# Side-chain swaps in a minibinder against a DUF433 protein

The starting design is a 64-residue minibinder that lays two helices against a largely helical face of its target, a DUF433 domain-containing protein from candidate division MSBL1.

Target sequence: MSEVKGKGSKIVKNEEVLGGKPRIEGTRIGVVDIVELYSELDYHPERIATELDLRIEQVFSALQYFYEHPNEIREEMKKRRNCSKNG

Starting design: SKADERLLRRVAVTVRKARRRYEATRADPGGDPDELEALRLALRLLKRFYPWLAERVRRARAAQ

This is the structural model for those sequences.
């Protein structure tokens, strides 16, 4: 109990949540969600944290995960773009 | 705060590592262009994070 609250900015994967996609522990907010807010919508990091009710450390952890797993996140972004395209 | 200062140092280290990895991948003739583009984007996003956080830390120090 003492090890969980207030310390987590971990990125986790569970098949039961978002189909196992990487997410911020304790939330349903995926790494791709954060990356796309930055890259596609040009949101400021503070705005992302405020609107998603995240700590700034959690926003950074998602960017760090992206840097550490660029192909994984790139492929997820490609799949989302293909699903949202008109063709 | 102390947490923001620690985070700022982590961000700085991460930016340097990301730049090194991007440059190494760019220099590799066998490198994957999709990976290179993903690293370029990751580096860009990390670099946007640093100056905002640095200013936040600067302001907090000035208030003390």
């Amino acid at each position: 109990m003492s090890e969980v609250k207030g310390k987590g900015s971990k990125i986790v994967k569970n098949e039961e949540v978002l189909g196992g996609k990487p997410r911020i522990e304790g939330t349903r907010i995926g790494v791709v969600d954060i990356v796309e807010l930055y890259s596609e919508l040009d949101y400021h990091p503070e705005r992302i944290a405020t609107e998603l009710d995240l700590r700034i450390e959690q926003v950074f952890s998602a960017l760090q995960y992206f840097y550490e797993h660029p192909n994984e996140i790139r492929e997820e972004m490609k799949k989302r773009r293909n699903c949202s395209k008109n063709g | 705060s102390k947490a923001d200062e620690r985070l700022l140092r982590r961000v700085a280290v991460t930016v340097r590592k990301a730049r090194r990895r991007y440059e190494a991948t760019r220099a590799d003739p066998g490198g994957d262009p999709d990976e290179l583009e993903a690293l370029r984007l990751a580096l860009r996003l990390l670099k946007r994070f640093y100056p905002w956080l640095a200013e936040r830390v600067r302001r907090a120090r000035a208030a003390q």

Every structure here is computed, and every effect on binding is a judgment of the modelled interface rather than a measurement.

On the binder's first helix, L7, R10, V11 and T14 gather around target F60, while K17, A18 and R21 continue along target Y67. On the second, A42, L45, L46 and F49 cover a hydrophobic surface that includes target Y38, F60, L63, F66 and Y67, and binder W52 lies against target H44, E46 and I56. At the margins, salt bridges join binder D34 to target K78 and binder R48 to target D42.

Each trial makes one or more swaps in the working design, the best binder so far, and is compared with it.

## Trial 1: K17S

The K17S variant is predicted to bind about as well as the starting design. The lysine rests against target Y67, and the serine keeps a link to that residue through a backbone hydrogen bond. The long, charged side chain seems dispensable, but removing it brings no gain, so K17 stays.

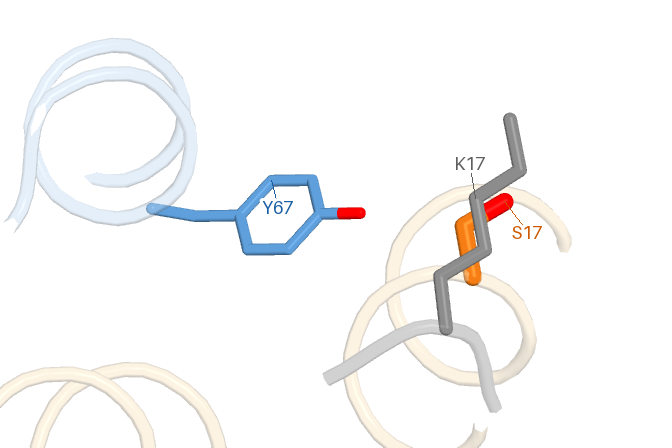
K17S beside target Y67, with the old side chain in gray, the new one in orange and the target in blue. The close-ups each come from a single predicted structure, whose polar contacts are dashed; a bond that most other predictions lack is treated as absent in the text.

## Trial 2: V11G

V11G loosens the binder's predicted hold. Valine sits against the ring of target F60, which glycine hardly reaches. Binder L46 also loses that ring, and binder R21 and W52 lose their hydrogen bonds to the target. Glycine probably both leaves a gap and makes the helix less stable. V11 is retained.

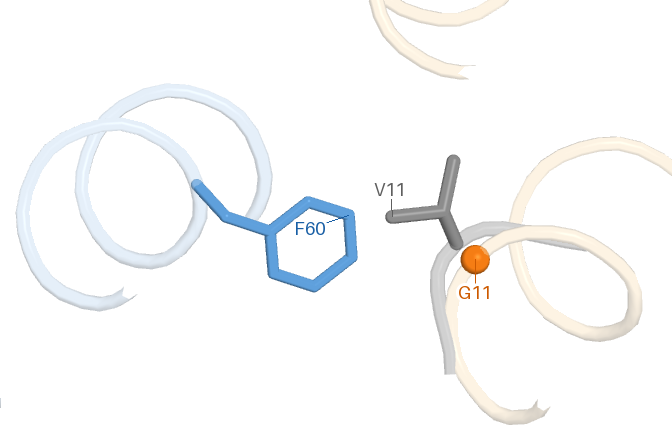
V11G beside target F60.

## Trial 3: D34A

The D34A swap leaves predicted affinity essentially unchanged. Aspartate's salt bridge to target K78 disappears, and alanine only grazes target N71. An ion pair at the rim may be worth little because water competes for both charges. The swap is not adopted.

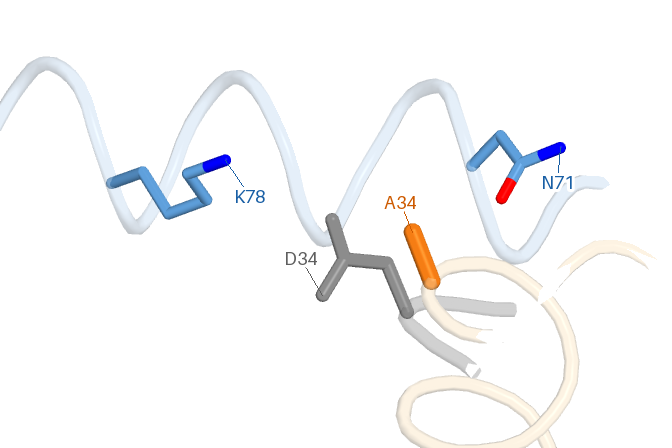
D34A with target N71 and K78.

## Trial 4: K17E+A18Q+R44Y+R48K

For K17E+A18Q+R44Y+R48K, predicted binding is far worse. Binder E17 gives up the lysine's contact with target Y67, and Y44 loses the arginine's faint touch on target S39. Binder Q18 still meets target Y67, and K48 preserves the contacts with target Y38 and D42, but binder W52 parts from target H44. These modest changes do not explain so large a loss, and the set is dropped with no single swap to blame.

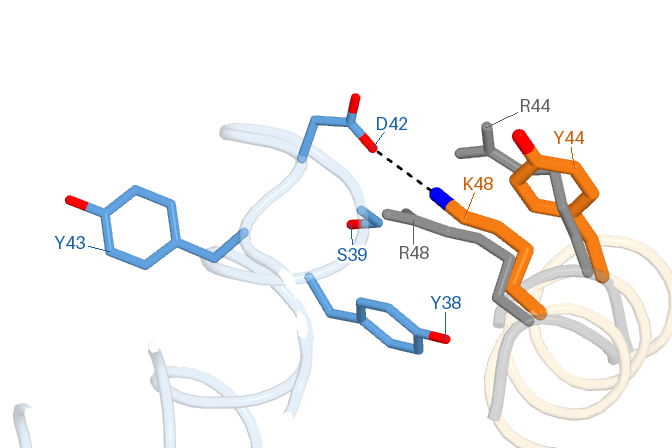
R48K and R44Y with target Y38, S39, D42 and Y43.

## Trial 5: A38L+L46T+F49E+W52F

A38L+L46T+F49E+W52F makes the modelled grip far weaker, and the variant cannot be placed reliably on the target. In the working design, L46 and F49 cover target F60 and L63, A38 fits against target P70, and W52 donates a hydrogen bond to target E46. Polar groups in the hydrophobic centre, crowding at position 38 and loss of the indole could each contribute. None is kept.

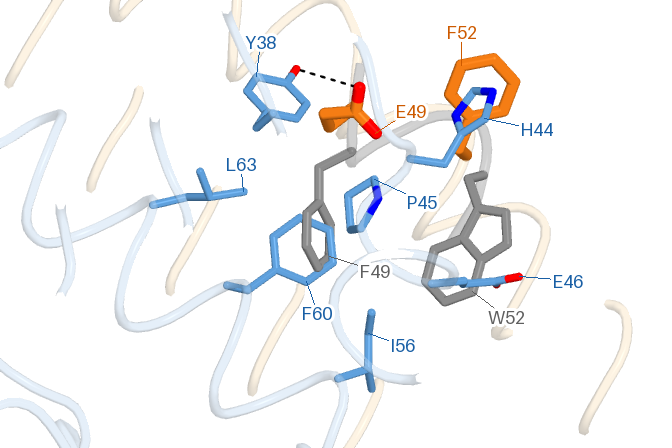
F49E and W52F with target Y38, H44, P45, E46, I56, F60 and L63.

## Trial 6: F49N

The F49N variant is computed to bind far worse. Phenylalanine fills a pocket lined by target P45, I56, V59, F60 and L63. Asparagine trades all of this for a hydrogen bond to target Y38, and binder W52 loses its bond to target E46. A small amide apparently cannot replace a buried aromatic ring here, so F49 remains.

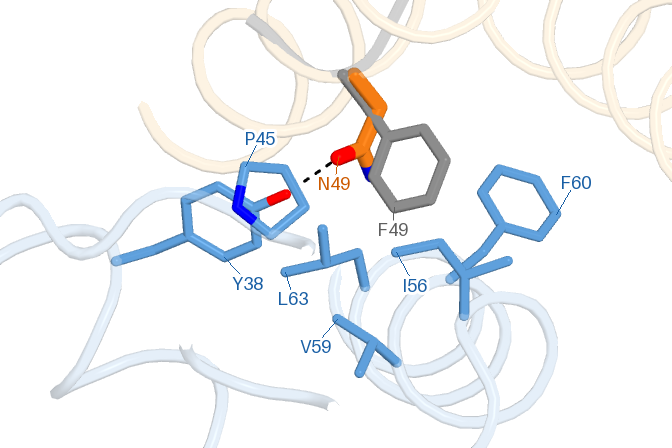
F49N among target Y38, P45, I56, V59, F60 and L63.

## Trial 7: L41E

L41E tightens the predicted hold on the target. Leucine touches target S39 and F66, whereas glutamate keeps only F66. Elsewhere, binder E37 meets target R74, binder W52 meets target P45, and binder F49 gains a backbone hydrogen bond to target Y38. The salt bridge to target K78 and some contact with target L63 and V59 are lost.

Glutamate may suit this edge because its methylene groups can lie on a ring while its charge stays in water, though the gain could also come from the wider adjustment. L41E enters the working design.

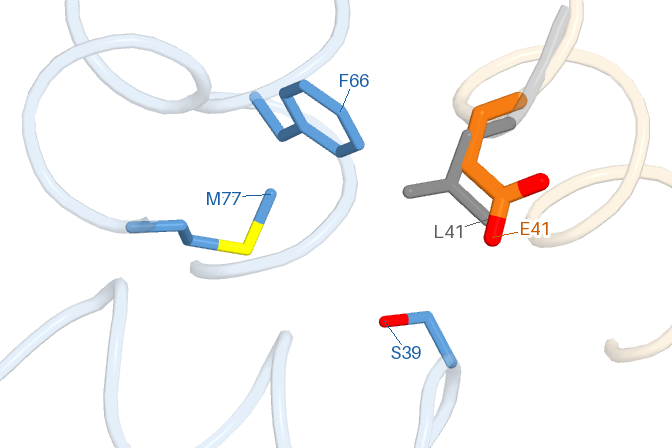
L41E with target S39, F66 and M77.

## Trial 8: R21Y

The R21Y swap raises predicted affinity. Arginine hydrogen-bonds to the backbone of target Y67 and lies against both that residue and target P70, while tyrosine contacts Y67 alone. A fairly rigid ring may cost less to hold in place than a flexible, charged chain. R21Y is carried forward with L41E.

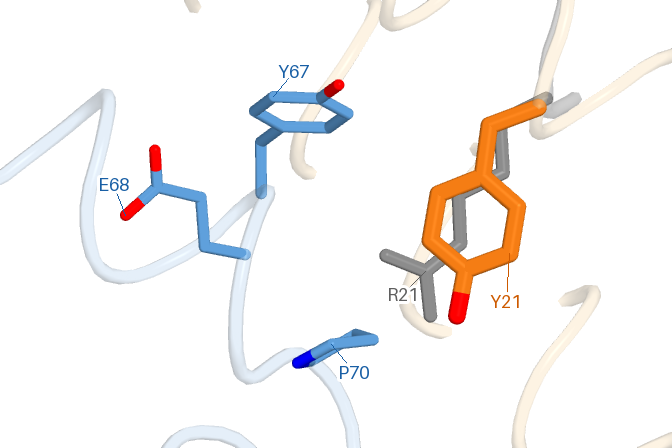
R21Y with target Y67, E68 and P70.

## Trial 9: Y21K

With Y21K, the interface is predicted to bind worse. Lysine replaces the tyrosine's contact with hydrogen bonds to the backbone of target Y67 and E68. Binder K17 and L39 also gain contact with target Y67, and binder E41 bonds to target S39. In this background, the added interactions seem to be worth less than the aromatic contact, and Y21 stays.

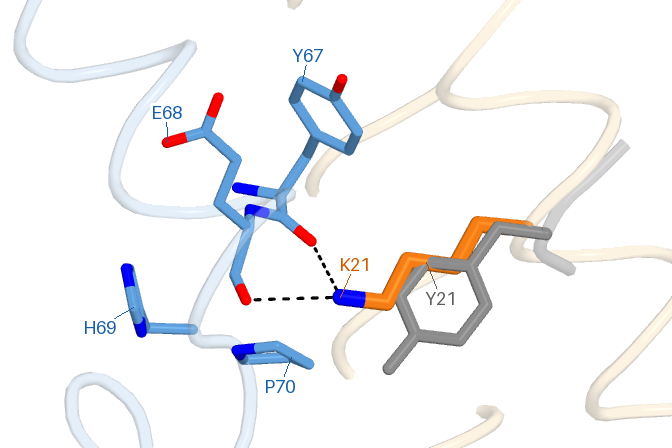
Y21K with target Y67, E68, H69 and P70.

## Trial 10: E35W+L45V+L46V+F49V

E35W+L45V+L46V+F49V leaves the computed hold far looser, with no dependable binding geometry. Binder L45, L46 and F49 normally span the hydrophobic centre, while E35 touches target N71. Valine is shorter than leucine or phenylalanine and less suited to a helix, so a hollowed core is a plausible cause, although the tryptophan's effect cannot be separated. The set is discarded.

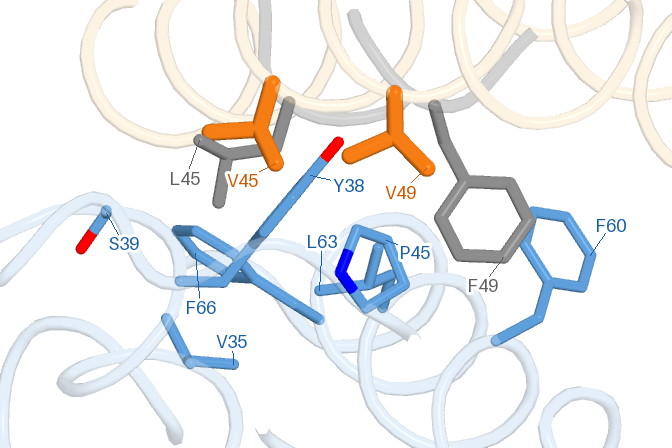
F49V and L45V, laid onto the earlier design's pose, with target Y38, S39, P45, F60, L63 and F66.

## Trial 11: R48D

The R48D swap lowers predicted affinity. Arginine lies along target Y38, bonds to its backbone and pairs with target D42, whereas aspartate merely brushes Y38. Lost reach and reversed charge probably outweigh the contacts gained elsewhere with target S39, H44 and L63. The working design is unchanged.

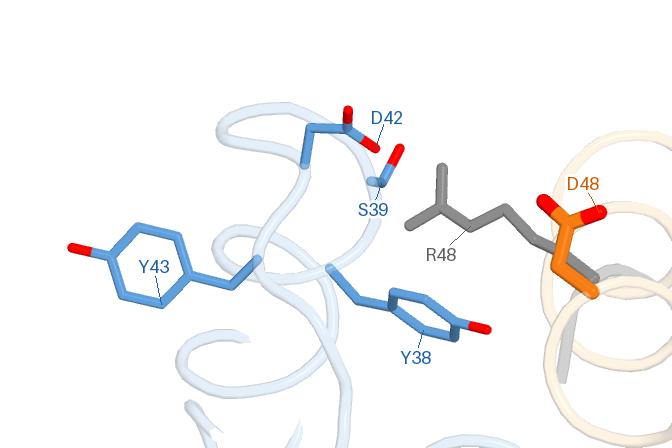
R48D with target Y38, S39, D42 and Y43.

## Trial 12: R10A+L39K+E41Q+L46Q

The R10A+L39K+E41Q+L46Q variant is expected to bind far worse, and its position on the target is uncertain. In the working design, R10 rests on target F60 and makes polar links to target E57, S61 and Q64, which alanine cannot supply. The other swaps put a charge beside target P70, neutralize the glutamate beside target F66 and make a central leucine polar. Their shares of the loss are unknown, and all are dropped.

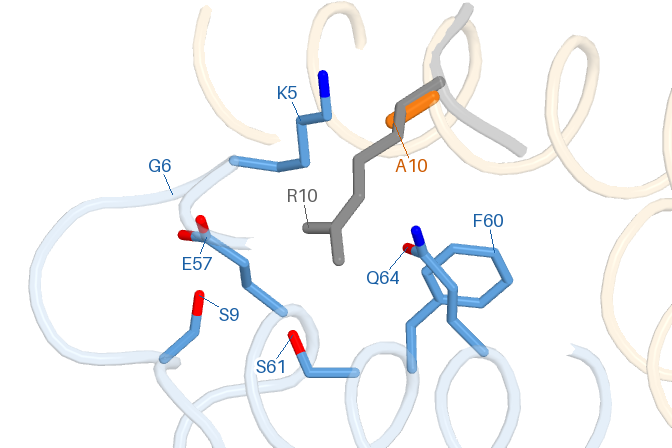
R10A, laid onto the earlier design's pose, with target residues including E57, F60, S61 and Q64.

## Trial 13: D34E

D34E leaves the predicted hold much as it was. Aspartate now only skims target N71 and R74, while the longer glutamate restores the salt bridge to target K78 and adds a backbone hydrogen bond to R74. As with D34A, this ion pair appears to matter little. The swap is not taken up here.

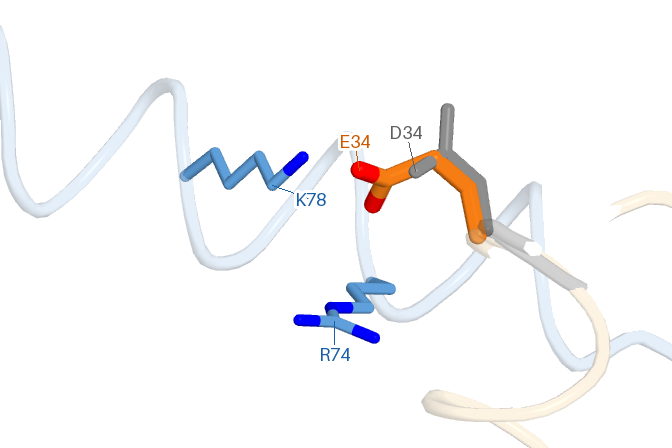
D34E with target R74 and K78.

## Trial 14: E55D

The E55D swap has no clear effect on computed affinity. Neither side chain makes lasting contact with the target, and the charge is conserved, so there is probably little for the interface to respond to. E55 stays.

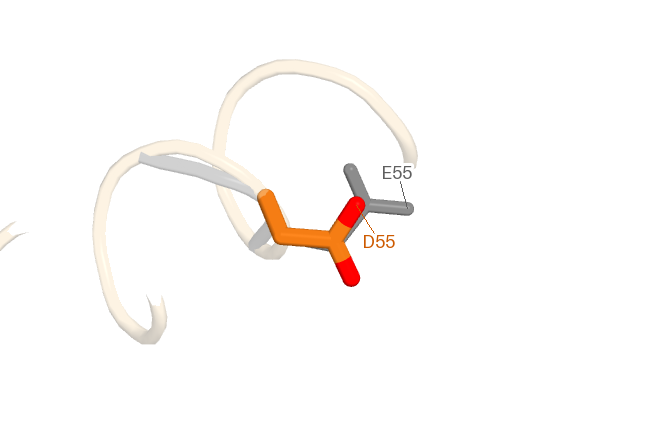
E55D, with no target residue close enough to be drawn.

## Trial 15: A38S+L45F+F49M+R56H

For A38S+L45F+F49M+R56H, modelled binding is far worse, and no trustworthy complex emerges. Beforehand, binder A38 adjoins target P70 and R74, binder L45 and F49 both meet target Y38, and binder R56 pairs with target E46. The central swaps remain hydrophobic, which hints that shape matters too, but the serine or the loss of arginine could also be responsible. The set is rejected.

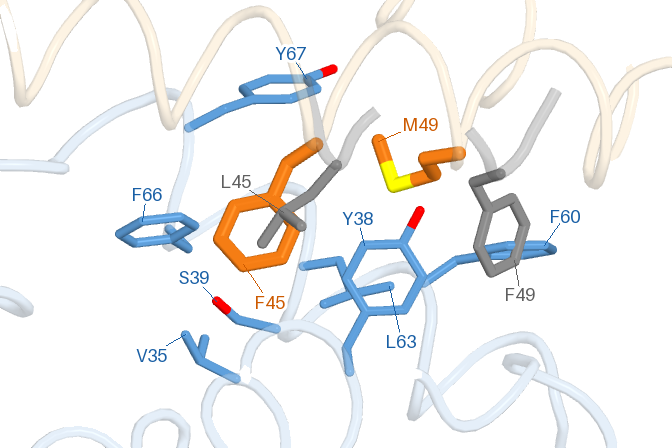
F49M and L45F with target V35, Y38, S39, F60, L63, F66 and Y67.

## Trial 16: R10P+E35M+L39F+A42L

R10P+E35M+L39F+A42L greatly slackens the predicted grip, leaving the bound arrangement unresolved. Proline removes the arginine beside target F60 and is likely to distort the first helix. Leucine may be too large where binder A42 fits against target F66 and Y67, and the remaining swaps alter the neighbours of target N71 and P70. No cause is isolated, and nothing is carried forward.

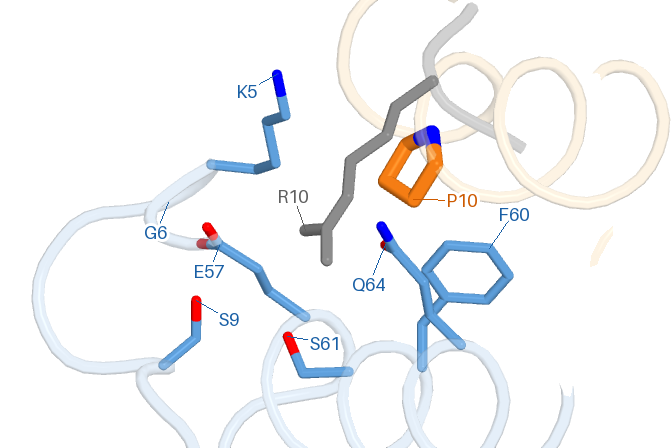
R10P, laid onto the earlier design's pose, with target residues including E57, F60, S61 and Q64.

## Trial 17: Y21K+D34E+R48D+P51N

The Y21K+D34E+R48D+P51N variant is predicted to bind better. Binder K21 bonds to the backbone of target Y67 and E68, and this time also preserves the tyrosine's contact with Y67. Binder E34 pairs with target K78 despite the like charge of target E75 nearby. Binder D48 loses the salt bridge to target D42 but, unlike the lone swap, lies against target Y38 and hydrogen-bonds to it.

Elsewhere, binder K17 and L39 gain target Y67 and binder E41 bonds to target S39, while binder R10 and L45 lose hydrogen bonds.

Separately, Y21K and R48D are unfavorable and D34E is neutral. Position 51 has no stable target contact before or after, but removing proline may relax the second helix and change how other residues sit. P51N is not tested alone, so the credit belongs to the combination. All four swaps enter the working design.

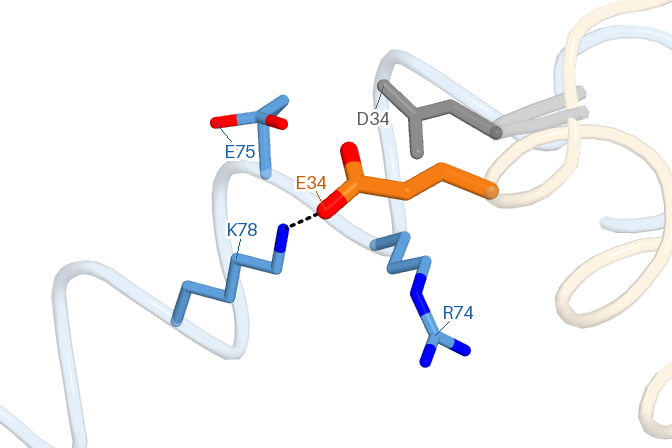
D34E with target R74, E75 and K78.

## Trial 18: R56E

R56E leaves the modelled hold about the same. Arginine now scarcely reaches target E46, and glutamate puts a like charge near it. Binder D48 loses target Y38, while binder E37 gains target R74. These changes may offset one another, or each may be small. R56 stays.

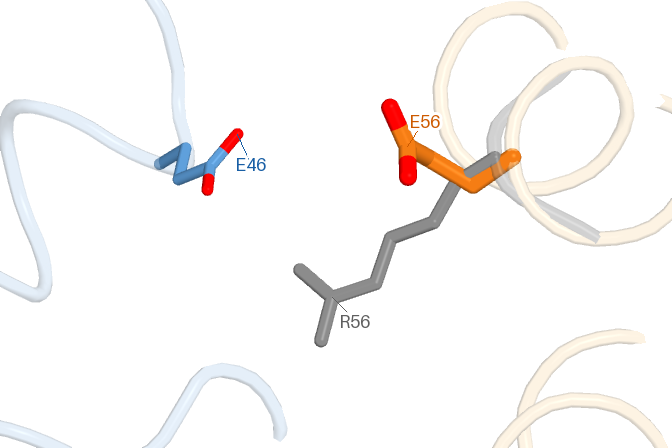
R56E beside target E46.

## Trial 19: R10K

The R10K swap spares predicted affinity. In this working design arginine simply leans on target F60, and lysine does the same, presumably through its similar aliphatic stem. R10 is retained.

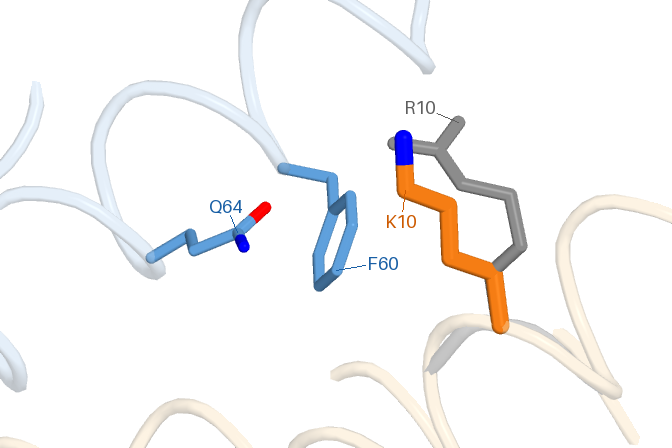
R10K with target F60 and Q64.

## The final design

The best design is that of trial 17, which differs from the start by R21K+D34E+L41E+R48D+P51N. It is predicted to bind far better than the starting design, and its interface is modelled with confidence.

Final design: SKADERLLRRVAVTVRKARRKYEATRADPGGDPEELEALREALRLLKDFYNWLAERVRRARAAQ

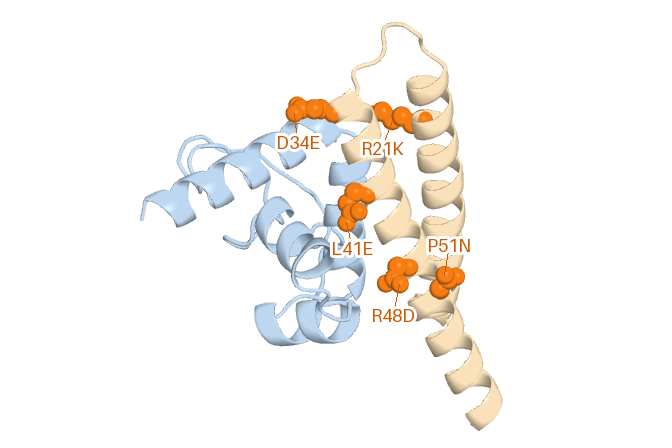
The whole final complex, with the target in pale blue, the binder in pale orange and the side chains that differ from the start as orange spheres.

## What this target wants from a binder

The predictions favor a well-filled hydrophobic centre. The clearest evidence is for binder F49, in the pocket around target I56, F60 and L63, and for binder V11 against target F60. Leucines at binder positions 45 and 46, alanines at 38 and 42 and tryptophan at 52 also carry the interface, though they are altered only in groups.

At the rim, the predictions favor glutamate over leucine at binder position 41, and they tolerate the single swaps tried at 10, 17, 34, 55 and 56. Positions 21 and 48 depend on context. Tyrosine and arginine, respectively, fare best in single comparisons, yet lysine and aspartate serve in the best combination, where they still lie against target Y67 and Y38 and the binder's proline at 51 is gone.

The changes to avoid are glycine at 11, a small polar residue at 49 and, on less direct evidence, proline at 10 or several simultaneous changes to the size or polarity of the core. Added hydrogen bonds and salt bridges at the edge do not by themselves ensure better predicted binding.